The starting design is a 77-residue minibinder with three helices, set against a bacterial DapH/DapD/GlmU-related protein.

Target: MNVCKVACRVAYELIGKHLPVSYHIGGKIASKIRYQMVKGYISSCGCDVNFEHGADISSTLKIGNHSGVGVNAHVPEHVTIGDNVMMGPYCLIYTRNHRHQITSDVPFRKQGYEEFKPVTIGNNVWIGGVTILPGVTIADNTVVAAGAVVTKSFPAGSIIGGNPAKVIKANS

Starting design: MTKDAFLRIMNEYYGGDFPEELADEIQEAFYDMVLSVVANFDDDDDEDDNEEFNEELQRRFERILRKAYRKWKRSRR

Predicted starting complex, target first:
């Protein structure tokens, strides 16, 4: 076990996560501190990454260069984010579902979890505040409108929105 | 951070046998230590990689843990 990872994660959870948003007074320094702490405990981290105030970030995150995790985002286990990803506030990512056998005599709360279905966000992606369901791939050059619930994958270069999300227009 | 959330983090890294009685004391010590390290953060010329920051966090973290664990062991004799 890596003591540096534990130290960085606890430092982030106690202090770094609560420092000001990047665009308030002290926010530039706050973002640099969050970057050092989060980089210290996640699986891989590129350069020039902005981890915003309040984000919940799993130690399994892989994130590329010039990307960001938005204010109060939830990034669970088994998420990969590419390069040049801009993420709005309050994104919720899910990578597994609870089992929900309706015909079982076992109540849902005792049925346990399905297997992890990783979420991948590609390169050059703009995501507003959205919900992303297990197993989704956000392809390269995608724009996801704020408020979307992304339940499946779409072709690269799409602009998608709505609940459930659908192609609004192709990115030409 | 709640005691249960802190214990989950510690047990993830330390294999499940972290003494629950230490959680509040260690969180308080970590909070104070992290504030001190953050207050001395060098915004100067380092771009993306400030290994000295993380090494200092690790060093102080280990010292706090070691001190608390020795004290706890003595109190249980």
């Amino acid at each position: 076990m890596n003591v540096c990872k534990v130290a960085c994660r606890v430092a982030y959870e106690l202090i770094g996560k609560h420092l000001p948003v990047s665009y308030h007074i002290g926010g530039k320094i706050a973002s640099k501190i969050r970057y050092q702490m989060v980089k210290g405990y996640i699986s891989s981290c590129g350069c020039d990454v902005n981890f915003e105030h309040g984000a919940d970030i799993s130690s399994t995150l892989k994130i590329g260069n010039h990307s960001g995790v938005g204010v109060n985002a939830h990034v669970p286990e088994h998420v990969t984010i590419g390069d040049n990803v801009m993420m709005g506030p309050y994104c919720l990512i899910y990578t597994r579902n609870h089992r929900h056998q309706i015909t079982s005599d076992v109540p849902f709360r005792k049925q346990g979890y399905e297997e992890f279905k990783p979420v991948t966000i590609g390169n050059n992606v703009w995501i507003g505040g959205v919900t992303i369901l297990p197993g989704v791939t956000i392809a390269d050059n995608t724009v996801v409108a704020a408020g979307a619930v992304v339940t499946k994958s779409f072709p690269a270069g799409s602009i998608i929105g709505g609940n459930p999300a659908k192609v609004i227009k192709a990115n030409s | 951070m709640t005691k249960d959330a802190f214990l989950r983090i510690m047990n993830e890294y330390y294999g499940g046998d972290f003494p629950e009685e230490l959680a509040d004391e260690i969180q308080e010590a970590f909070y104070d230590m992290v504030l001190s390290v953050v207050a001395n953060f060098d915004d100067d010329d380092d771009e993306d990689d400030n290994e000295e920051f993380n090494e200092e966090l690790q060093r102080r973290f280990e010292r706090i843990l070691r001190k608390a664990y020795r004290k706890w062991k003595r109190s249980r004799r």

Binder helix 1 lies along target V6, R9 and V10, with binder E12 forming a salt bridge to that arginine. Helix 2 covers target V10, A11, L14, I15 and I33. The following loop reaches target I29, K32 and Q36, and helix 3 runs from target Q36 and M37 back to V3 and C4. All structures and outcomes here are predictions of a structural model, plausible but not verified by measurement.

Substitutions always refer to the binder. Each mutant is compared with the working design, the best one so far.

## Mutant 1

E12→R + D49→N is predicted to impair binding. Binder R12 hydrogen-bonds to target S59 but gives up the salt bridge with target R9, and the like charges may repel. Binder position 49 loses only a marginal contact. The starting design is retained.

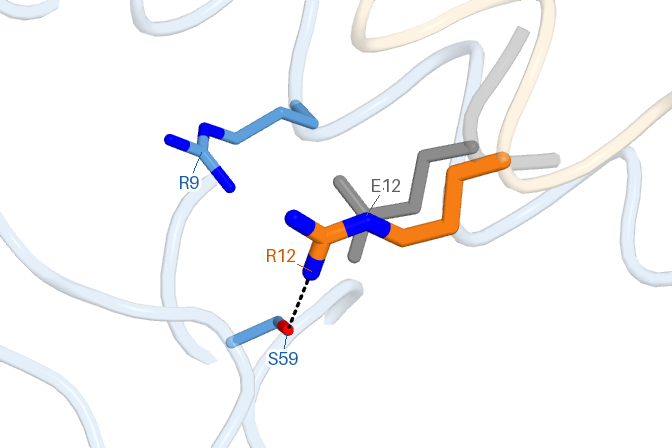
E12→R near target R9 and S59, with the old side chain gray, the new one orange and target residues blue. Throughout, dashed lines are the polar contacts of just the one model drawn; the text counts only contacts that most of the models share.

## Mutant 2

D49→Q + F53→H is inferior by the score and is set aside. Binder F53 rests against target Q36 and M37, whereas the smaller, more polar histidine finds no lasting partner, nor does Q49. New backbone hydrogen bonds from the binder loop to target K32 apparently do not compensate.

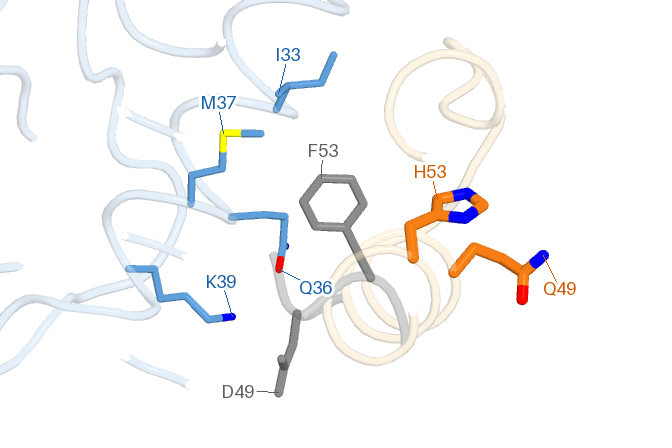
F53→H and D49→Q with target I33, Q36, M37 and K39.

## Mutant 3

I9→P + D43→V + D48→I + Q58→K is predicted to destabilize the complex severely and is dropped. No reliable pose emerges, so any explanation rests on the old contacts. Proline may disrupt helix 1 where binder I9 meets target R9, and valine cannot reproduce the salt bridge from binder D43 to target K32.

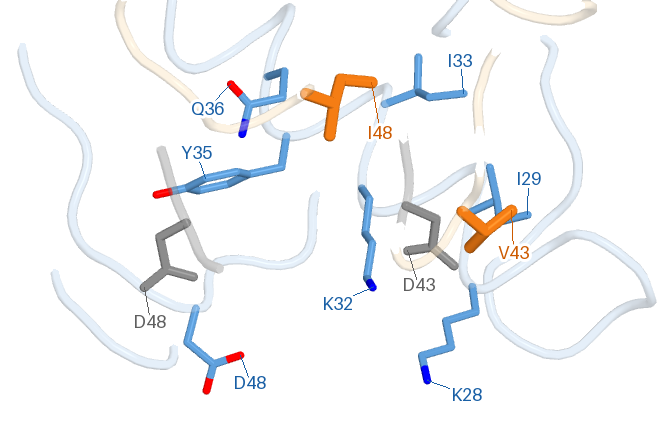
D43→V and D48→I laid onto the earlier pose, near target I29, K32, Y35 and Q36.

## Mutant 4

Y14→I + Y31→E + V34→A + N50→G scores far below the working design, which stays. The model cannot place this mutant with confidence. Binder Y31 and V34 normally cover target A11, L14 and I15, so adding a charge and shortening a side chain plausibly spoils this hydrophobic patch.

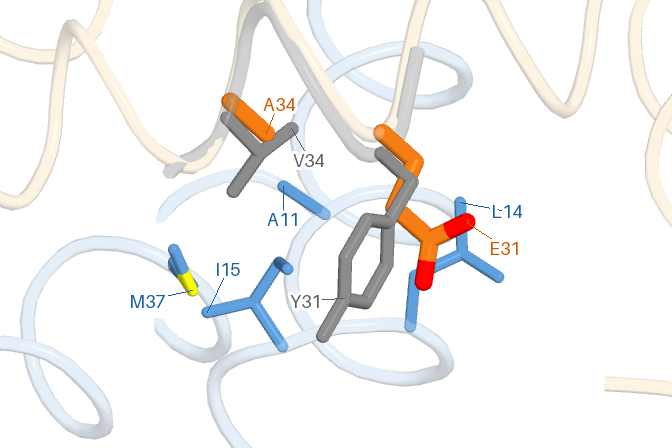
V34→A and Y31→E with target A11, L14, I15 and M37.

## Mutant 5

With Y31→W + F41→K, predicted binding is greatly impaired, and neither substitution is kept. The pose is uncertain. Tryptophan may fit poorly against target L14 and I15, while lysine puts a positive charge where binder F41 lay against target K32 and I33.

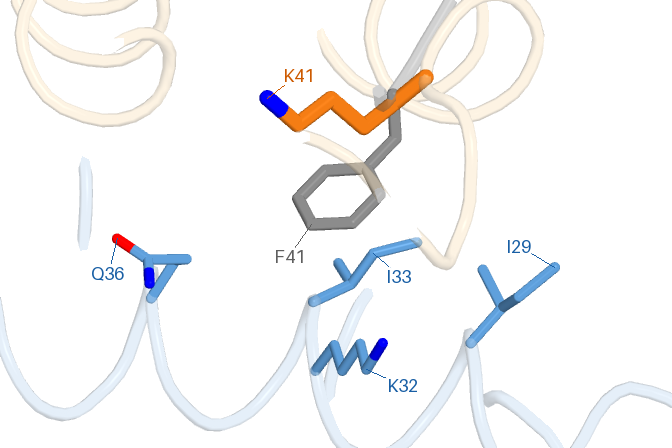
F41→K laid onto the earlier pose, beside target K32 and I33.

## Mutant 6

M10→G + E12→M + Y13→I + V34→I is predicted to destabilize the complex and is not adopted. Binder I34 preserves the packing on target A11 and I15, but helix 1 fares worse. Glycine loses target V6, methionine loses the bridge to target R9, and binder I13 only grazes target V3. Glycine may also loosen the helix.

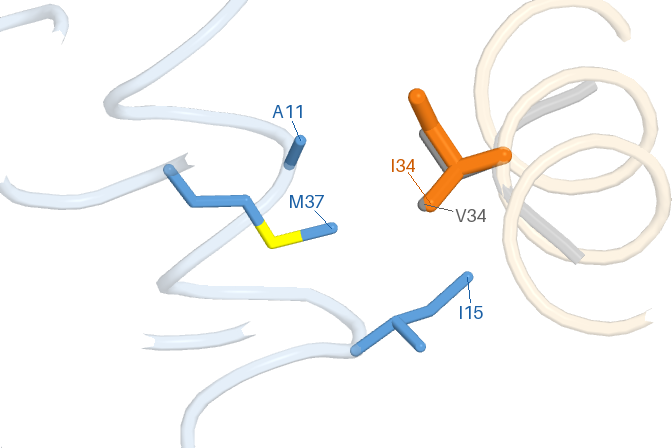
V34→I with target A11, I15 and M37.

## Mutant 7

Y13→K + Y31→E + F41→L + D48→G is markedly inferior by the score, leaving the working design unchanged. No dependable pose is found. Binder K13 would bring a positive charge near target K5 and R9, and binder E31 a negative one to target L14 and I15; either could be costly.

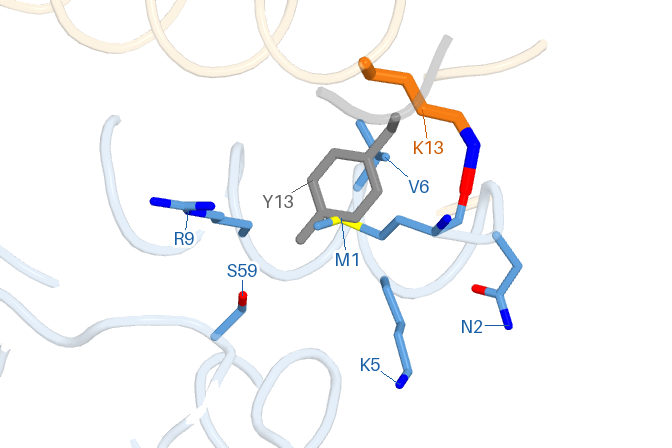
Y13→K with target M1, K5, V6 and R9.

## Mutant 8

A large loss of predicted binding follows M1→Y + F41→L, and the pair is discarded. Binder M1 originally lies on target E13 and L14, where a rigid ring may fit less readily. Leucine offers target K32 and I33 less surface than phenylalanine. Without a trustworthy pose, the cause remains open.

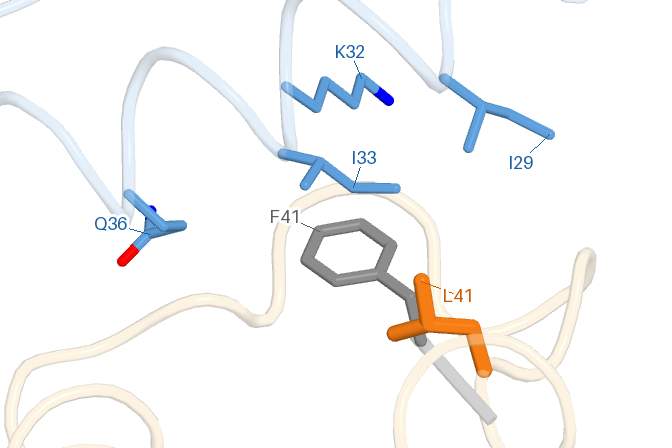
F41→L laid onto the earlier pose, near target I29, K32 and I33.

## Mutant 9

Y13→F + F30→Y + F41→L + D43→N leaves the score essentially unchanged, so the starting design stays. Binder F13 still covers target M1 and V6. Binder Y30 adds packing on target A7 and A11 and a hydrogen bond to the backbone of target A7, perhaps offsetting the lost bridge from binder D43 to target K32.

Binder L41 keeps its contacts with target K32 and I33. Leucine can therefore serve here, which casts suspicion on M1→Y in mutant 8, although the backgrounds differ.

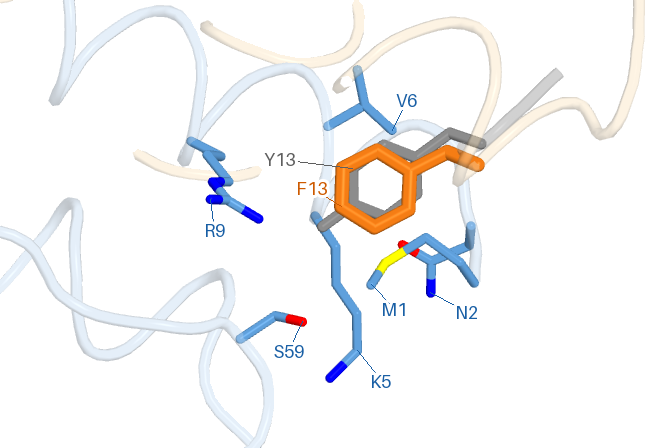
Y13→F with target M1, K5, V6 and R9.

## Mutant 10

Y13→W + Y31→N + F41→Y + D48→L is predicted to destabilize the complex greatly and is rejected. Its placement is unresolved. Asparagine is small and polar for the patch at target L14 and I15, and the enlarged side chains at binder positions 13 and 41 could crowd their neighbours.

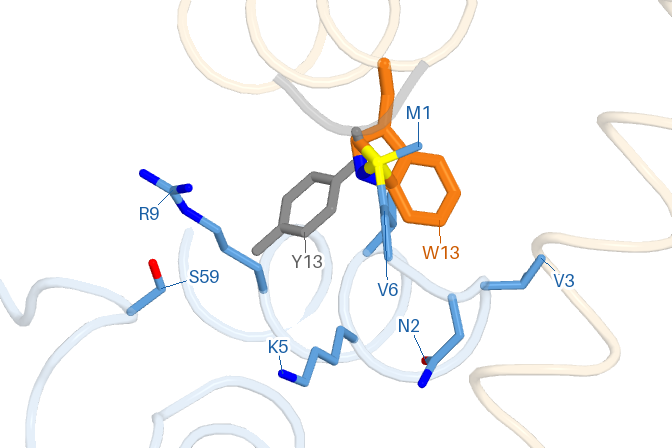
Y13→W with target M1, K5, V6 and R9.

## Mutant 11

N40→D + Q58→E is predicted to improve binding and becomes the working design. Binder E58 packs on target V3 and C4 as glutamine did, and binder position 40 makes no persistent contact before or after. Elsewhere, binder I9 reaches target E13 and binder E12 hydrogen-bonds to target S59, while binder E62 slips from target V3.

The substituted residues' contacts do not explain the gain. Added negative charge may suit a target face rich in lysine and arginine.

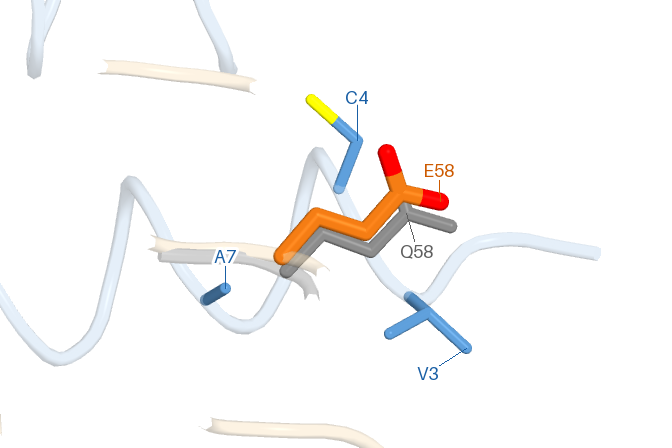
Q58→E with target V3, C4 and A7.

## Mutant 12

Y13→E + N54→Q is inferior by the score and is not carried forward. Binder E13 forms salt bridges with target K5 and R9, and binder Q54 keeps the hydrogen bond to the backbone of target Q36. However, hydrogen bonds from binder N50 to target Q36 and from binder E12 to target S59 disappear. The longer glutamine may displace the nearby loop.

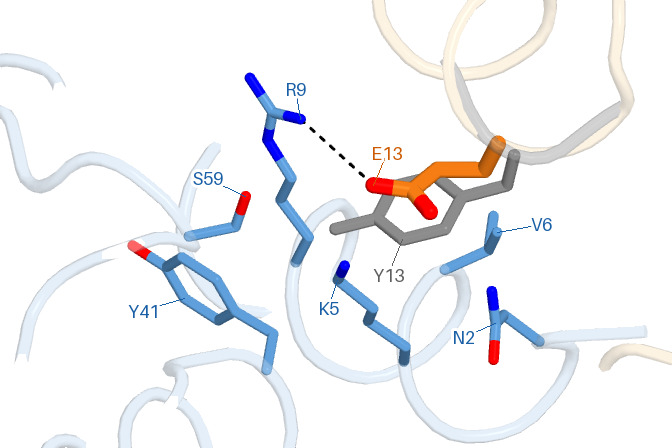
Y13→E with target K5, V6, R9 and S59.

## Mutant 13

M10→E + Q27→E + E51→I + E58→M is predicted to impair binding severely, so mutant 11 remains the working design. No convincing pose is obtained. The new glutamates put charge where binder M10 and Q27 met the nonpolar target V6 and L14, and methionine removes the charge at binder position 58.

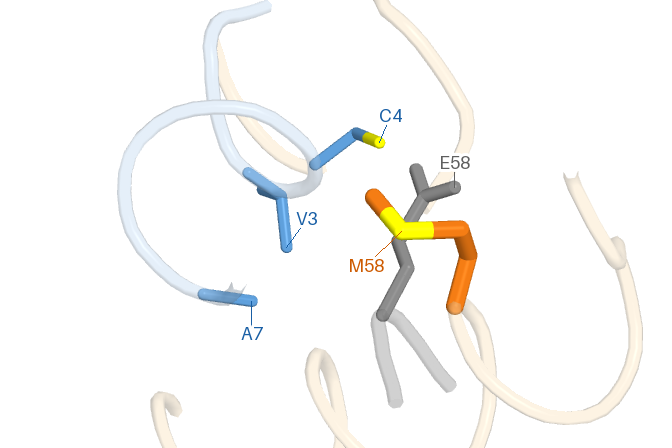
E58→M laid onto the earlier pose, near target V3, C4 and A7.

## Mutant 14

For E12→A + E58→H, the model predicts a strongly destabilized complex, and both are abandoned. Alanine loses the bridge to target R9 and the hydrogen bond to target S59. Binder H58 still lies against target V3 and C4, which points toward position 12, though the loss of negative charge at either site may matter.

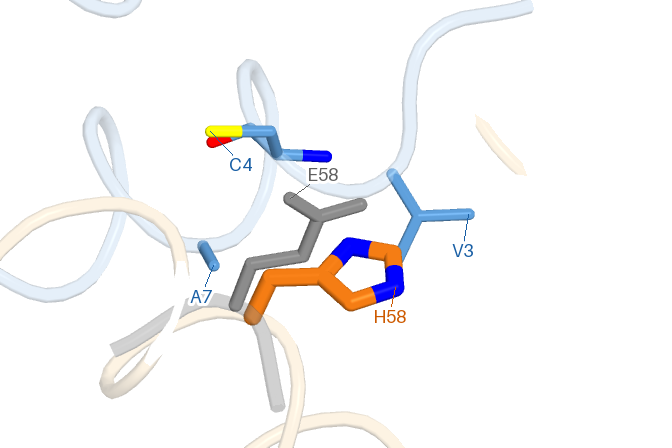
E58→H with target V3, C4 and A7.

## Mutant 15

Y13→E + Y14→T + R60→S + E62→D is predicted to stabilize the complex and becomes the working design. Binder E13 bridges to target K5 and packs on target M1 and V6, while binder T14 relinquishes target V6. Binder F30 gains target A7 and A11, although binder Q27 loses target L14. Binder S60 and D62 make little or no contact.

Y13→E also appears in the inferior mutant 12, so its effect probably depends on the accompanying substitutions. Both it and R60→S make the binder more negative, which may help.

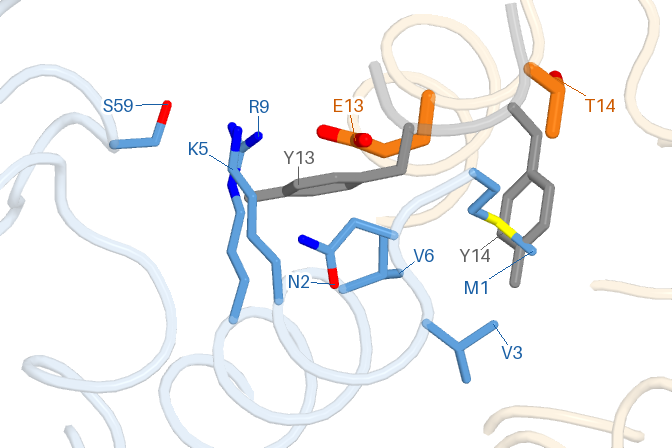
Y13→E and Y14→T with target M1, K5, V6 and R9.

## What the target favors

The best design is mutant 15, carrying Y13→E + Y14→T + N40→D + Q58→E + R60→S + E62→D. It is superior to the start by the score, and its interface is predicted with confidence.

Final design: MTKDAFLRIMNEETGGDFPEELADEIQEAFYDMVLSVVADFDDDDDEDDNEEFNEELERSFDRILRKAYRKWKRSRR

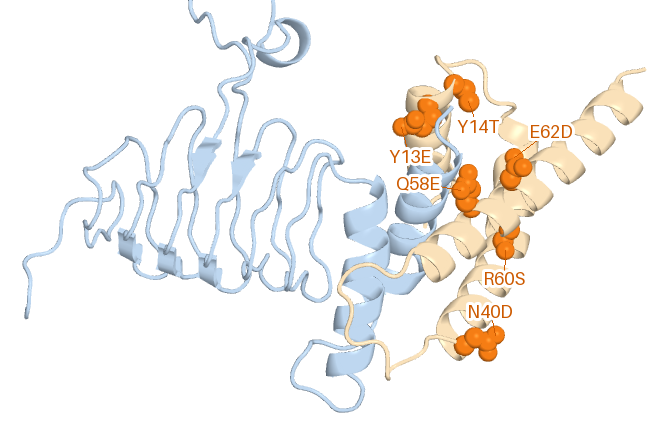
The whole final complex, with the target pale blue, the binder pale orange and side chains differing from the start as orange spheres.

The predictions favor a hydrophobic core with acidic edges. Binder M1, F6, M10, F30, Y31, V34, L35 and F61 cover the target surface from V6 to I15, while binder V38, F41 and F53 cover target I33 and M37. These positions appear to need nonpolar or aromatic side chains, with Y30 and L41 tolerated in combination.

At the edges, the predictions favor acidic residues at binder positions 12, 13 and 43, opposite target R9, K5 and K32 respectively, and glutamate at binder position 58. Binder D48, N50 and N54 hold target Q36 through hydrogen bonds involving backbone atoms.

Changes to avoid include replacing binder E12 or Y31, placing polar residues in the core, introducing proline or glycine into helix 1, and adding positive charge near the target's basic residues. Every mutant combines substitutions, so these preferences are inferred from patterns and none is tested in isolation.